Q: The target is an SHSP domain-containing protein from Methanosarcinaceae, possibly just one domain of it: MVKMSPDIFSCSDDEGNLDIEIDMFGVKKENIELKMVEEGFFVRAKREETGVEYVGTYAFCCAVVPEKAVAKYVDGKLYVKVPYRESTETVDVKIQ

The starting design is an antibody Fv: VH: QVQLQESGPGLVKPSQTLSLTCTVSAYSITDNDFWNWIRQHPGKGLEWIGYILNVGITEYNPSLKSRVTISRDTSKNQFSLKLSSVTAADTAVYYCARAENGDALGSWGQGTTLTVSS VL: DIQMTQSPSSLSASVGDRVTITCRASQNIDDYLAWYQQKPGKVPKPLIYSASSLQSGVPSRFSGSGSGTDFTLTISSLQPEDVATYFCHQYDLAPETFGAGTKLELK

How does it sit?

A: Structures and binding changes alike are a computational model's predictions, not measurements. Numbering is sequential along each chain. Heavy-chain CDR-H2 lies across the target's strands at V37, F42 and A59. CDR-H3 reaches the target's K3, R44 and V55, and light-chain CDR-L1 meets its K46 and E53.

Q: The first mutant has heavy-chain S28I, F34H and V55I. What happens?

A: S28 has no steady contact, F34 rests on target F42, and V55, in CDR-H2, meets target G40 and A59. The mutant ranks higher and becomes the working design. I28 stays free, H34 keeps F42, and I55 adds target E39 and T57. Isoleucine's extra carbon may fill this patch better, though no mutation is isolated.

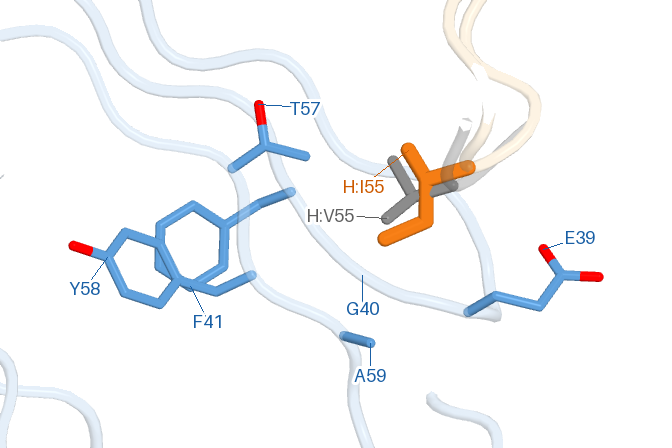
Heavy-chain V55I near target E39, G40, T57 and A59, with the old side chain gray, the new orange and target residues blue. Here and below, any dashes link polar atoms that lie close in one sampled model; only those that persist from model to model count as bonds in the text.

Q: What about heavy-chain D31H, G56Y, I57L and G102W?

A: D31 hydrogen-bonds to target T57, and I57 covers target K35, V37, F41 and F42. G56 and G102 graze target V37 and R44, respectively. This ranks far lower. W102 spreads over target K3, F42, V55 and G56, and Y56 reaches E39, but the pose shifts and L57 loses F41 and F42. Added bulk may displace existing packing.

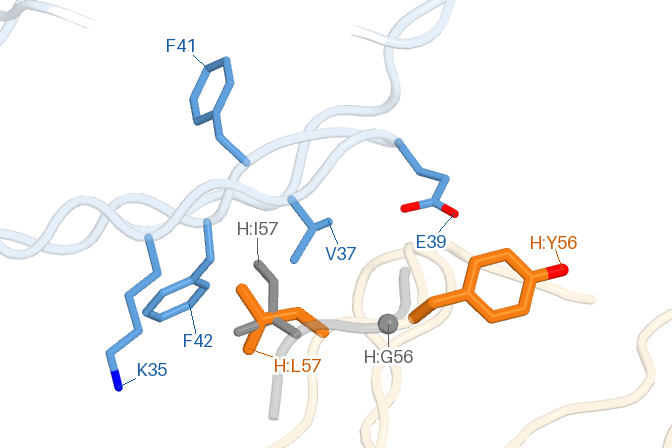
Heavy-chain I57L and G56Y near target K35, V37, E39 and F42.

Q: And heavy-chain N54L, I57L and G102Y?

A: N54 has no steady partner, I57 covers the target's K35-to-F42 patch, and G102, in CDR-H3, skims target R44. The mutant ranks higher, so these mutations carry forward. The pose shifts: L54 brushes target E39, heavy-chain R72 forms a salt bridge to it, and L57 retains K35, V37 and F42. Y102 lies against target K3, F42, V55 and G56 and hydrogen-bonds to T57, including its backbone. Tyrosine plausibly suits this spot by pairing a broad ring with a hydroxyl.

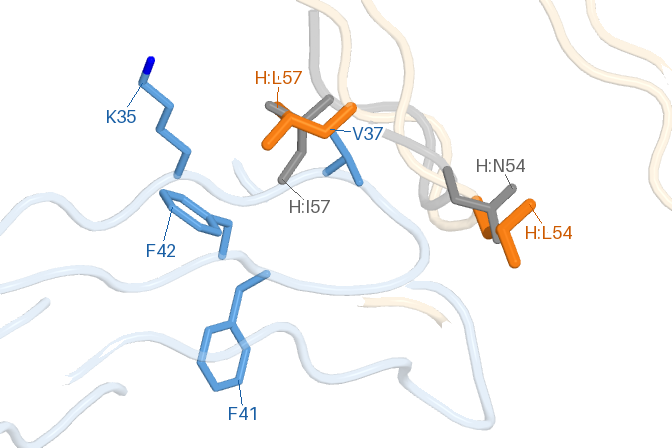
Heavy-chain I57L and N54L near target K35, V37, F41 and F42.

Q: Next come heavy-chain N101S and Y102W with light-chain D92Q.

A: N101 grazes target K3, Y102 bonds to target T57, and D92, in CDR-L3, forms salt bridges with target R44 and K46. The result ranks far lower. S101 makes only faint contact, W102 meets F42 and R44 without bonding to T57, and neutral Q92 keeps just a backbone bond to R44. Either polar loss could matter.

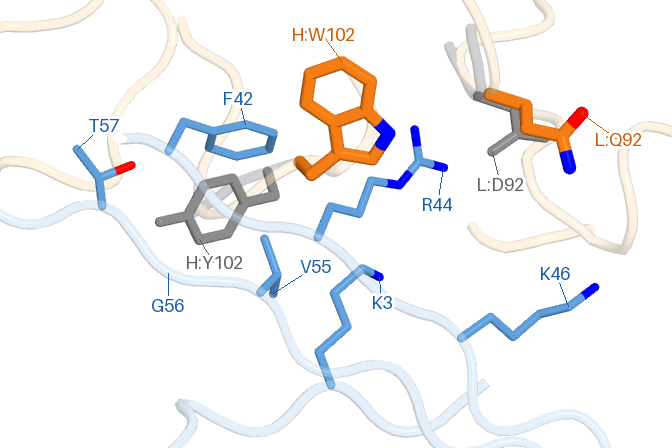
Heavy-chain Y102W and light-chain D92Q near target F42, R44, K46 and T57.

Q: How do heavy-chain D31S, N32Y and I55T fare?

A: D31 and, faintly, N32 touch target T57, while I55 nestles among target V37, G40, F41, T57 and A59. They rank far lower, and the model cannot place the antibody reliably. Threonine may be too small and polar for that patch, but this is conjecture.

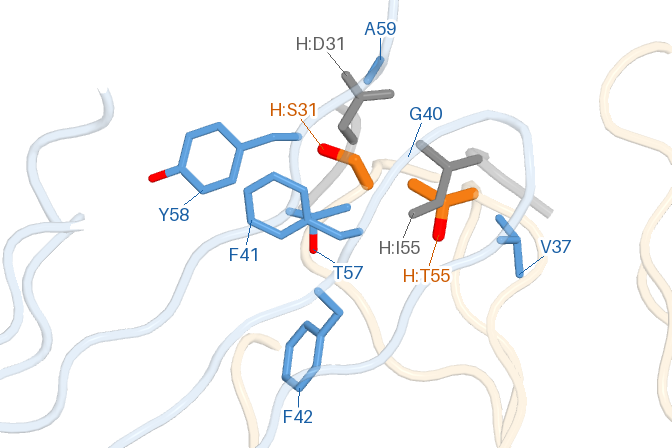
Heavy-chain I55T and D31S near target V37, G40, T57 and A59.

Q: Suppose heavy-chain I55F and Y102W join light-chain Y32P.

A: I55 fills the patch by target G40, Y102 bonds to target T57, and Y32 touches target M1 and K46 and hydrogen-bonds to E53. This mutant ranks far lower, with no trustworthy pose. Phenylalanine might crowd the patch, and proline removes a hydroxyl while constraining the loop.

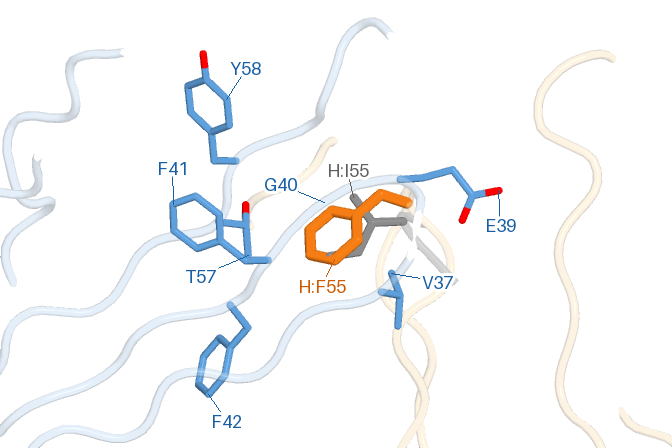
Heavy-chain I55F near target V37, G40, F41 and T57.

Q: What of heavy-chain I55V with light-chain D30S, D92I and L93R?

A: I55 spans target V37 to A59, D30 pairs with target K46, D92 with R44 and K46, and L93 skims R44. The combination ranks far lower. V55 loses V37 and F41, S30 offers K46 only a hydrogen bond, I92 keeps just the backbone bond, and R93 finds no steady partner. Removing acids beside a basic patch probably adds to the cost of thinner packing.

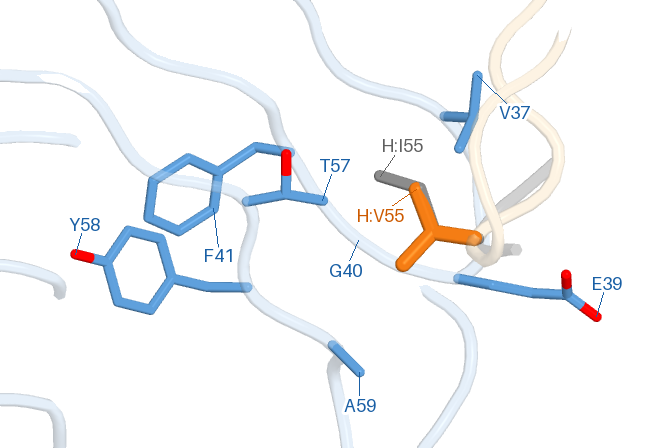
Heavy-chain I55V near target V37, G40, F41 and A59.

Q: Then heavy-chain L57Y with light-chain D31Y, Y32F and D92Y?

A: L57 covers target K35, V37 and F42. D31 bonds to target M1's backbone, Y32 to E53, and D92 to R44 and K46. It ranks far lower, and its placement is too uncertain to read contacts from. Losing the acids and Y32's hydroxyl may undermine the light-chain side.

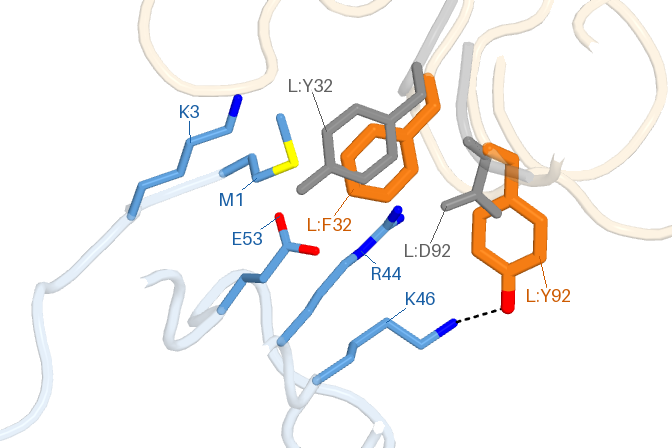
Light-chain Y32F and D92Y near target M1, R44, K46 and E53.

Q: And heavy-chain L57F with light-chain D31R and Y32N?

A: L57 reaches target F42, D31 holds target M1's backbone, and Y32 bonds to target E53. Again the ranking is far lower. F57 loses F42, R31 touches M1 without the bond, and N32 bonds to target K3 instead. Asparagine seems too short to replace tyrosine, and arginine adds positive charge near a basic surface.

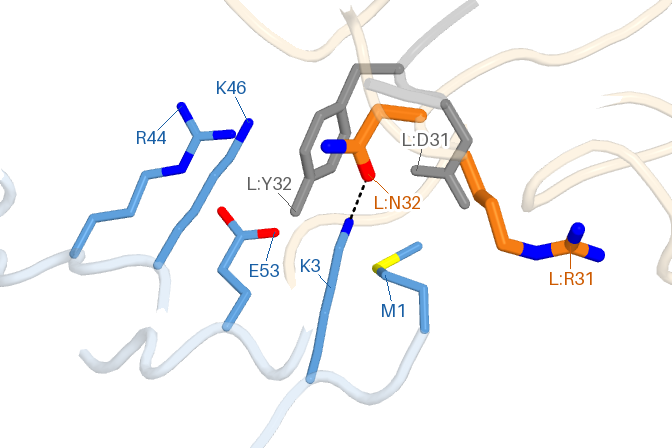
Light-chain Y32N and D31R near target M1, K3, K46 and E53.

Q: What happens with heavy-chain I29M, T30G, D31L and E59F?

A: I29 and T30 lack steady contacts, D31 rests on target T57, and E59 forms a salt bridge with target K35. Ranking higher, this becomes the working design. M29 and G30 stay free, L31 covers T57 and A59, F59 leans on K35, and heavy-chain L53 gains target F42. Wider nonpolar contact, including with lysine's carbon chain, may outweigh the lost salt bridge, but the credit cannot be divided.

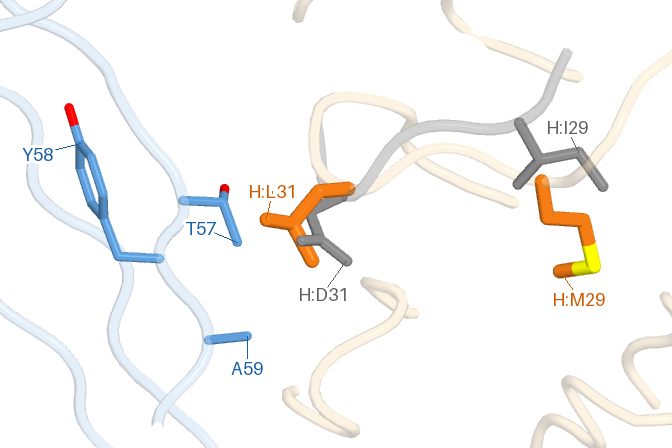
Heavy-chain D31L and I29M near target T57, Y58 and A59.

Q: Consider heavy-chain L57I and Y102R with light-chain D31F.

A: L57 sits on target K35, V37 and F42, Y102 bonds to target T57, and D31 to target M1's backbone. The mutant ranks far lower. I57 adds target F41 and F31 touches M1 and G51, but the T57 and M1 bonds disappear. R102 pairs with target E53 yet lies near R44, where repulsion may offset that gain.

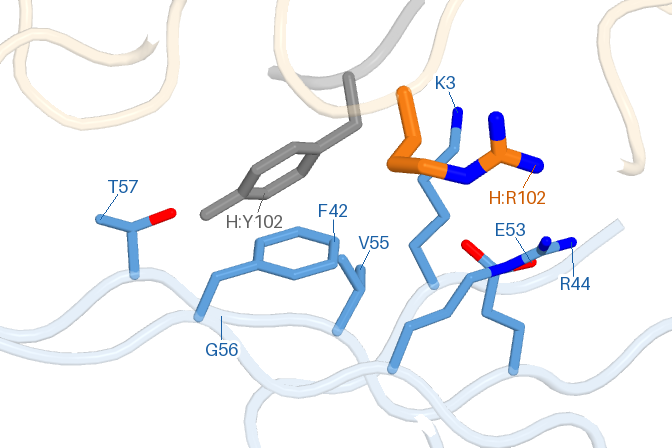
Heavy-chain Y102R near target R44, E53, V55 and T57.

Q: How about heavy-chain L53D and Y102L with light-chain D92S?

A: L53 lies on target F42 and T57, Y102 bonds to T57, and D92 pairs with target R44 and K46. These rank far lower. D53 merely grazes T57, L102 touches F42, R44 and V55 without hydrogen bonds, and S92 loses the salt bridges. Aspartate is probably a poor neighbour for F42's ring.

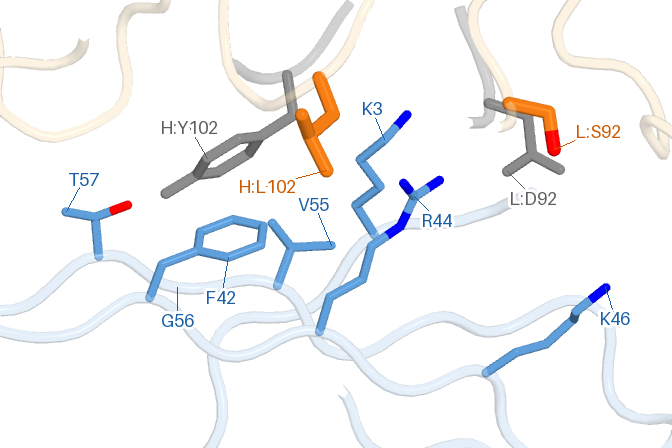
Heavy-chain Y102L and light-chain D92S near target F42, R44, K46 and T57.

Q: And heavy-chain L31D, F59Q and Y102L with light-chain D30K?

A: L31 covers target T57 and A59, F59 meets K35, Y102 bonds to T57, and D30 pairs with K46. The mutant ranks far lower. Its pose shifts, D31, Q59 and K30 make only glancing contacts, and L102 meets just target F42 and R44. Reduced packing and a reversed charge beside K46 could both contribute.

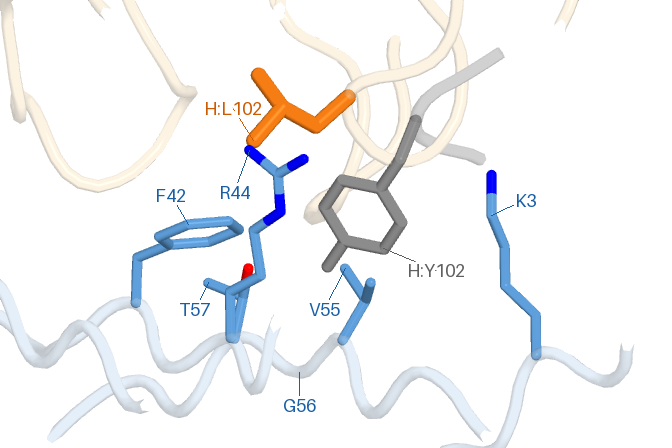
Heavy-chain Y102L near target F42, R44, V55 and T57.

Q: What about heavy-chain L57Y and Y102I with light-chain D31M?

A: L57 touches target F42, Y102 bonds to target T57, and D31 to target M1. Together they rank far lower. Y57 loses F42, M31 touches M1 without bonding, and I102 gains a backbone bond to target K3 but loses T57. That exchange apparently does not compensate.

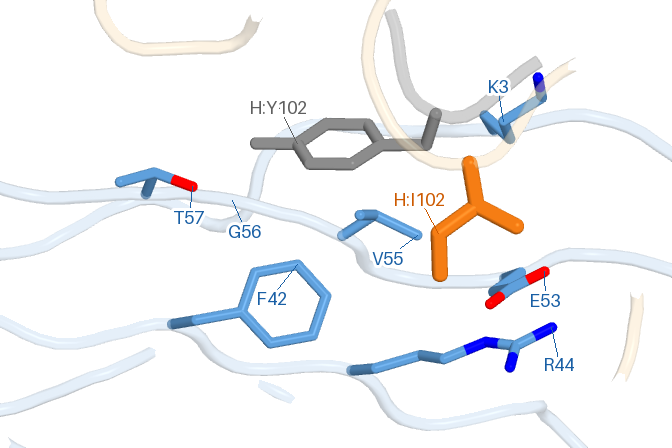
Heavy-chain Y102I near target K3, F42, R44 and T57.

Q: Now heavy-chain L57I and Y102L with light-chain D31N?

A: L57 covers target K35, V37 and F42, while Y102 and D31 bond to target T57 and M1, respectively. This too ranks far lower. I57 keeps its patch and N31 preserves the M1 bond, whereas L102 loses F42, G56 and T57. That points toward the missing tyrosine without proving it.

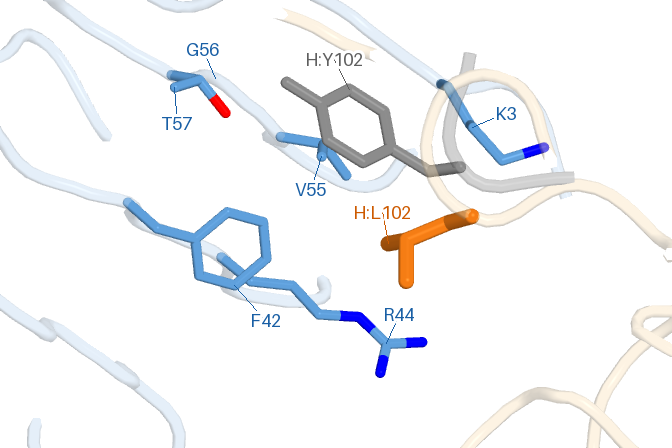
Heavy-chain Y102L near target K3, F42, V55 and T57.

Q: And heavy-chain L57V with light-chain D30G and D92P?

A: L57 reaches target F42, D30 pairs with target K46, and D92 with R44 and K46. The ranking is far lower. V57 loses F42, G30 only brushes target M1, and P92 skims R44. With Y102 still present, the lost salt bridges are a likely cause.

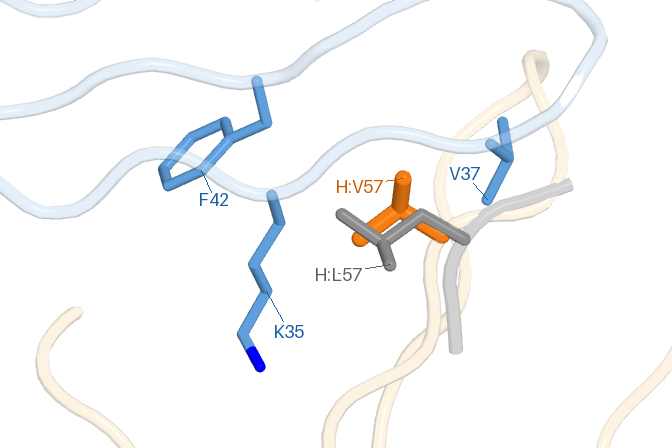
Heavy-chain L57V near target K35, V37 and F42.

Q: Which design ranks highest overall?

A: The working design, carrying heavy-chain S28I, I29M, T30G, D31L, F34H, N54L, V55I, I57L, E59F and G102Y. It ranks far higher than the start, with a confidently predicted interface: VH: QVQLQESGPGLVKPSQTLSLTCTVSAYIMGLNDHWNWIRQHPGKGLEWIGYILLIGLTFYNPSLKSRVTISRDTSKNQFSLKLSSVTAADTAVYYCARAENYDALGSWGQGTTLTVSS VL: DIQMTQSPSSLSASVGDRVTITCRASQNIDDYLAWYQQKPGKVPKPLIYSASSLQSGVPSRFSGSGSGTDFTLTISSLQPEDVATYFCHQYDLAPETFGAGTKLELK

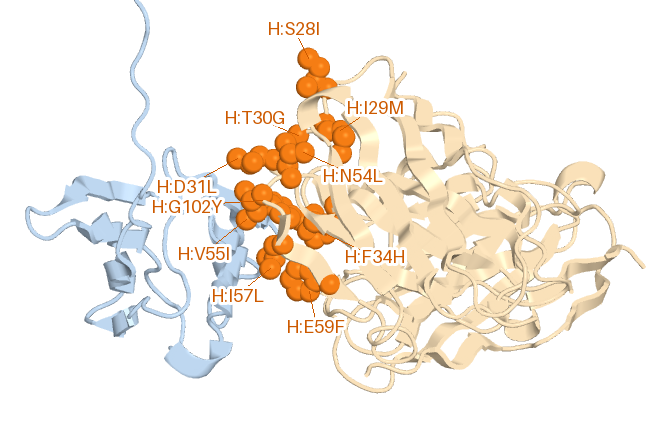
The final complex, with the target pale blue, the binder pale orange and side chains that differ from the start as orange spheres.

Q: What does this target want from a binder?

A: The predictions favor nonpolar heavy-chain coverage of its strands: L31 and L53 around target T57, I55 between target V37 and A59, L57 reaching target F42, and F59 against target K35. At heavy-chain 102 they favor tyrosine, which combines packing with hydrogen bonds to target T57.

Around that core they favor complementary polar groups. Light-chain D30 and D92 face the target's basic R44 and K46 patch, light-chain D31 bonds to target M1, and light-chain Y32 to target E53. Heavy-chain D103 and R72 pair with target K3 and E39.

They disfavor removing those light-chain acids, replacing either tyrosine, resizing heavy-chain 55, or putting aromatics at heavy-chain 57. Because mutations always come in groups, each single-position preference remains an inference.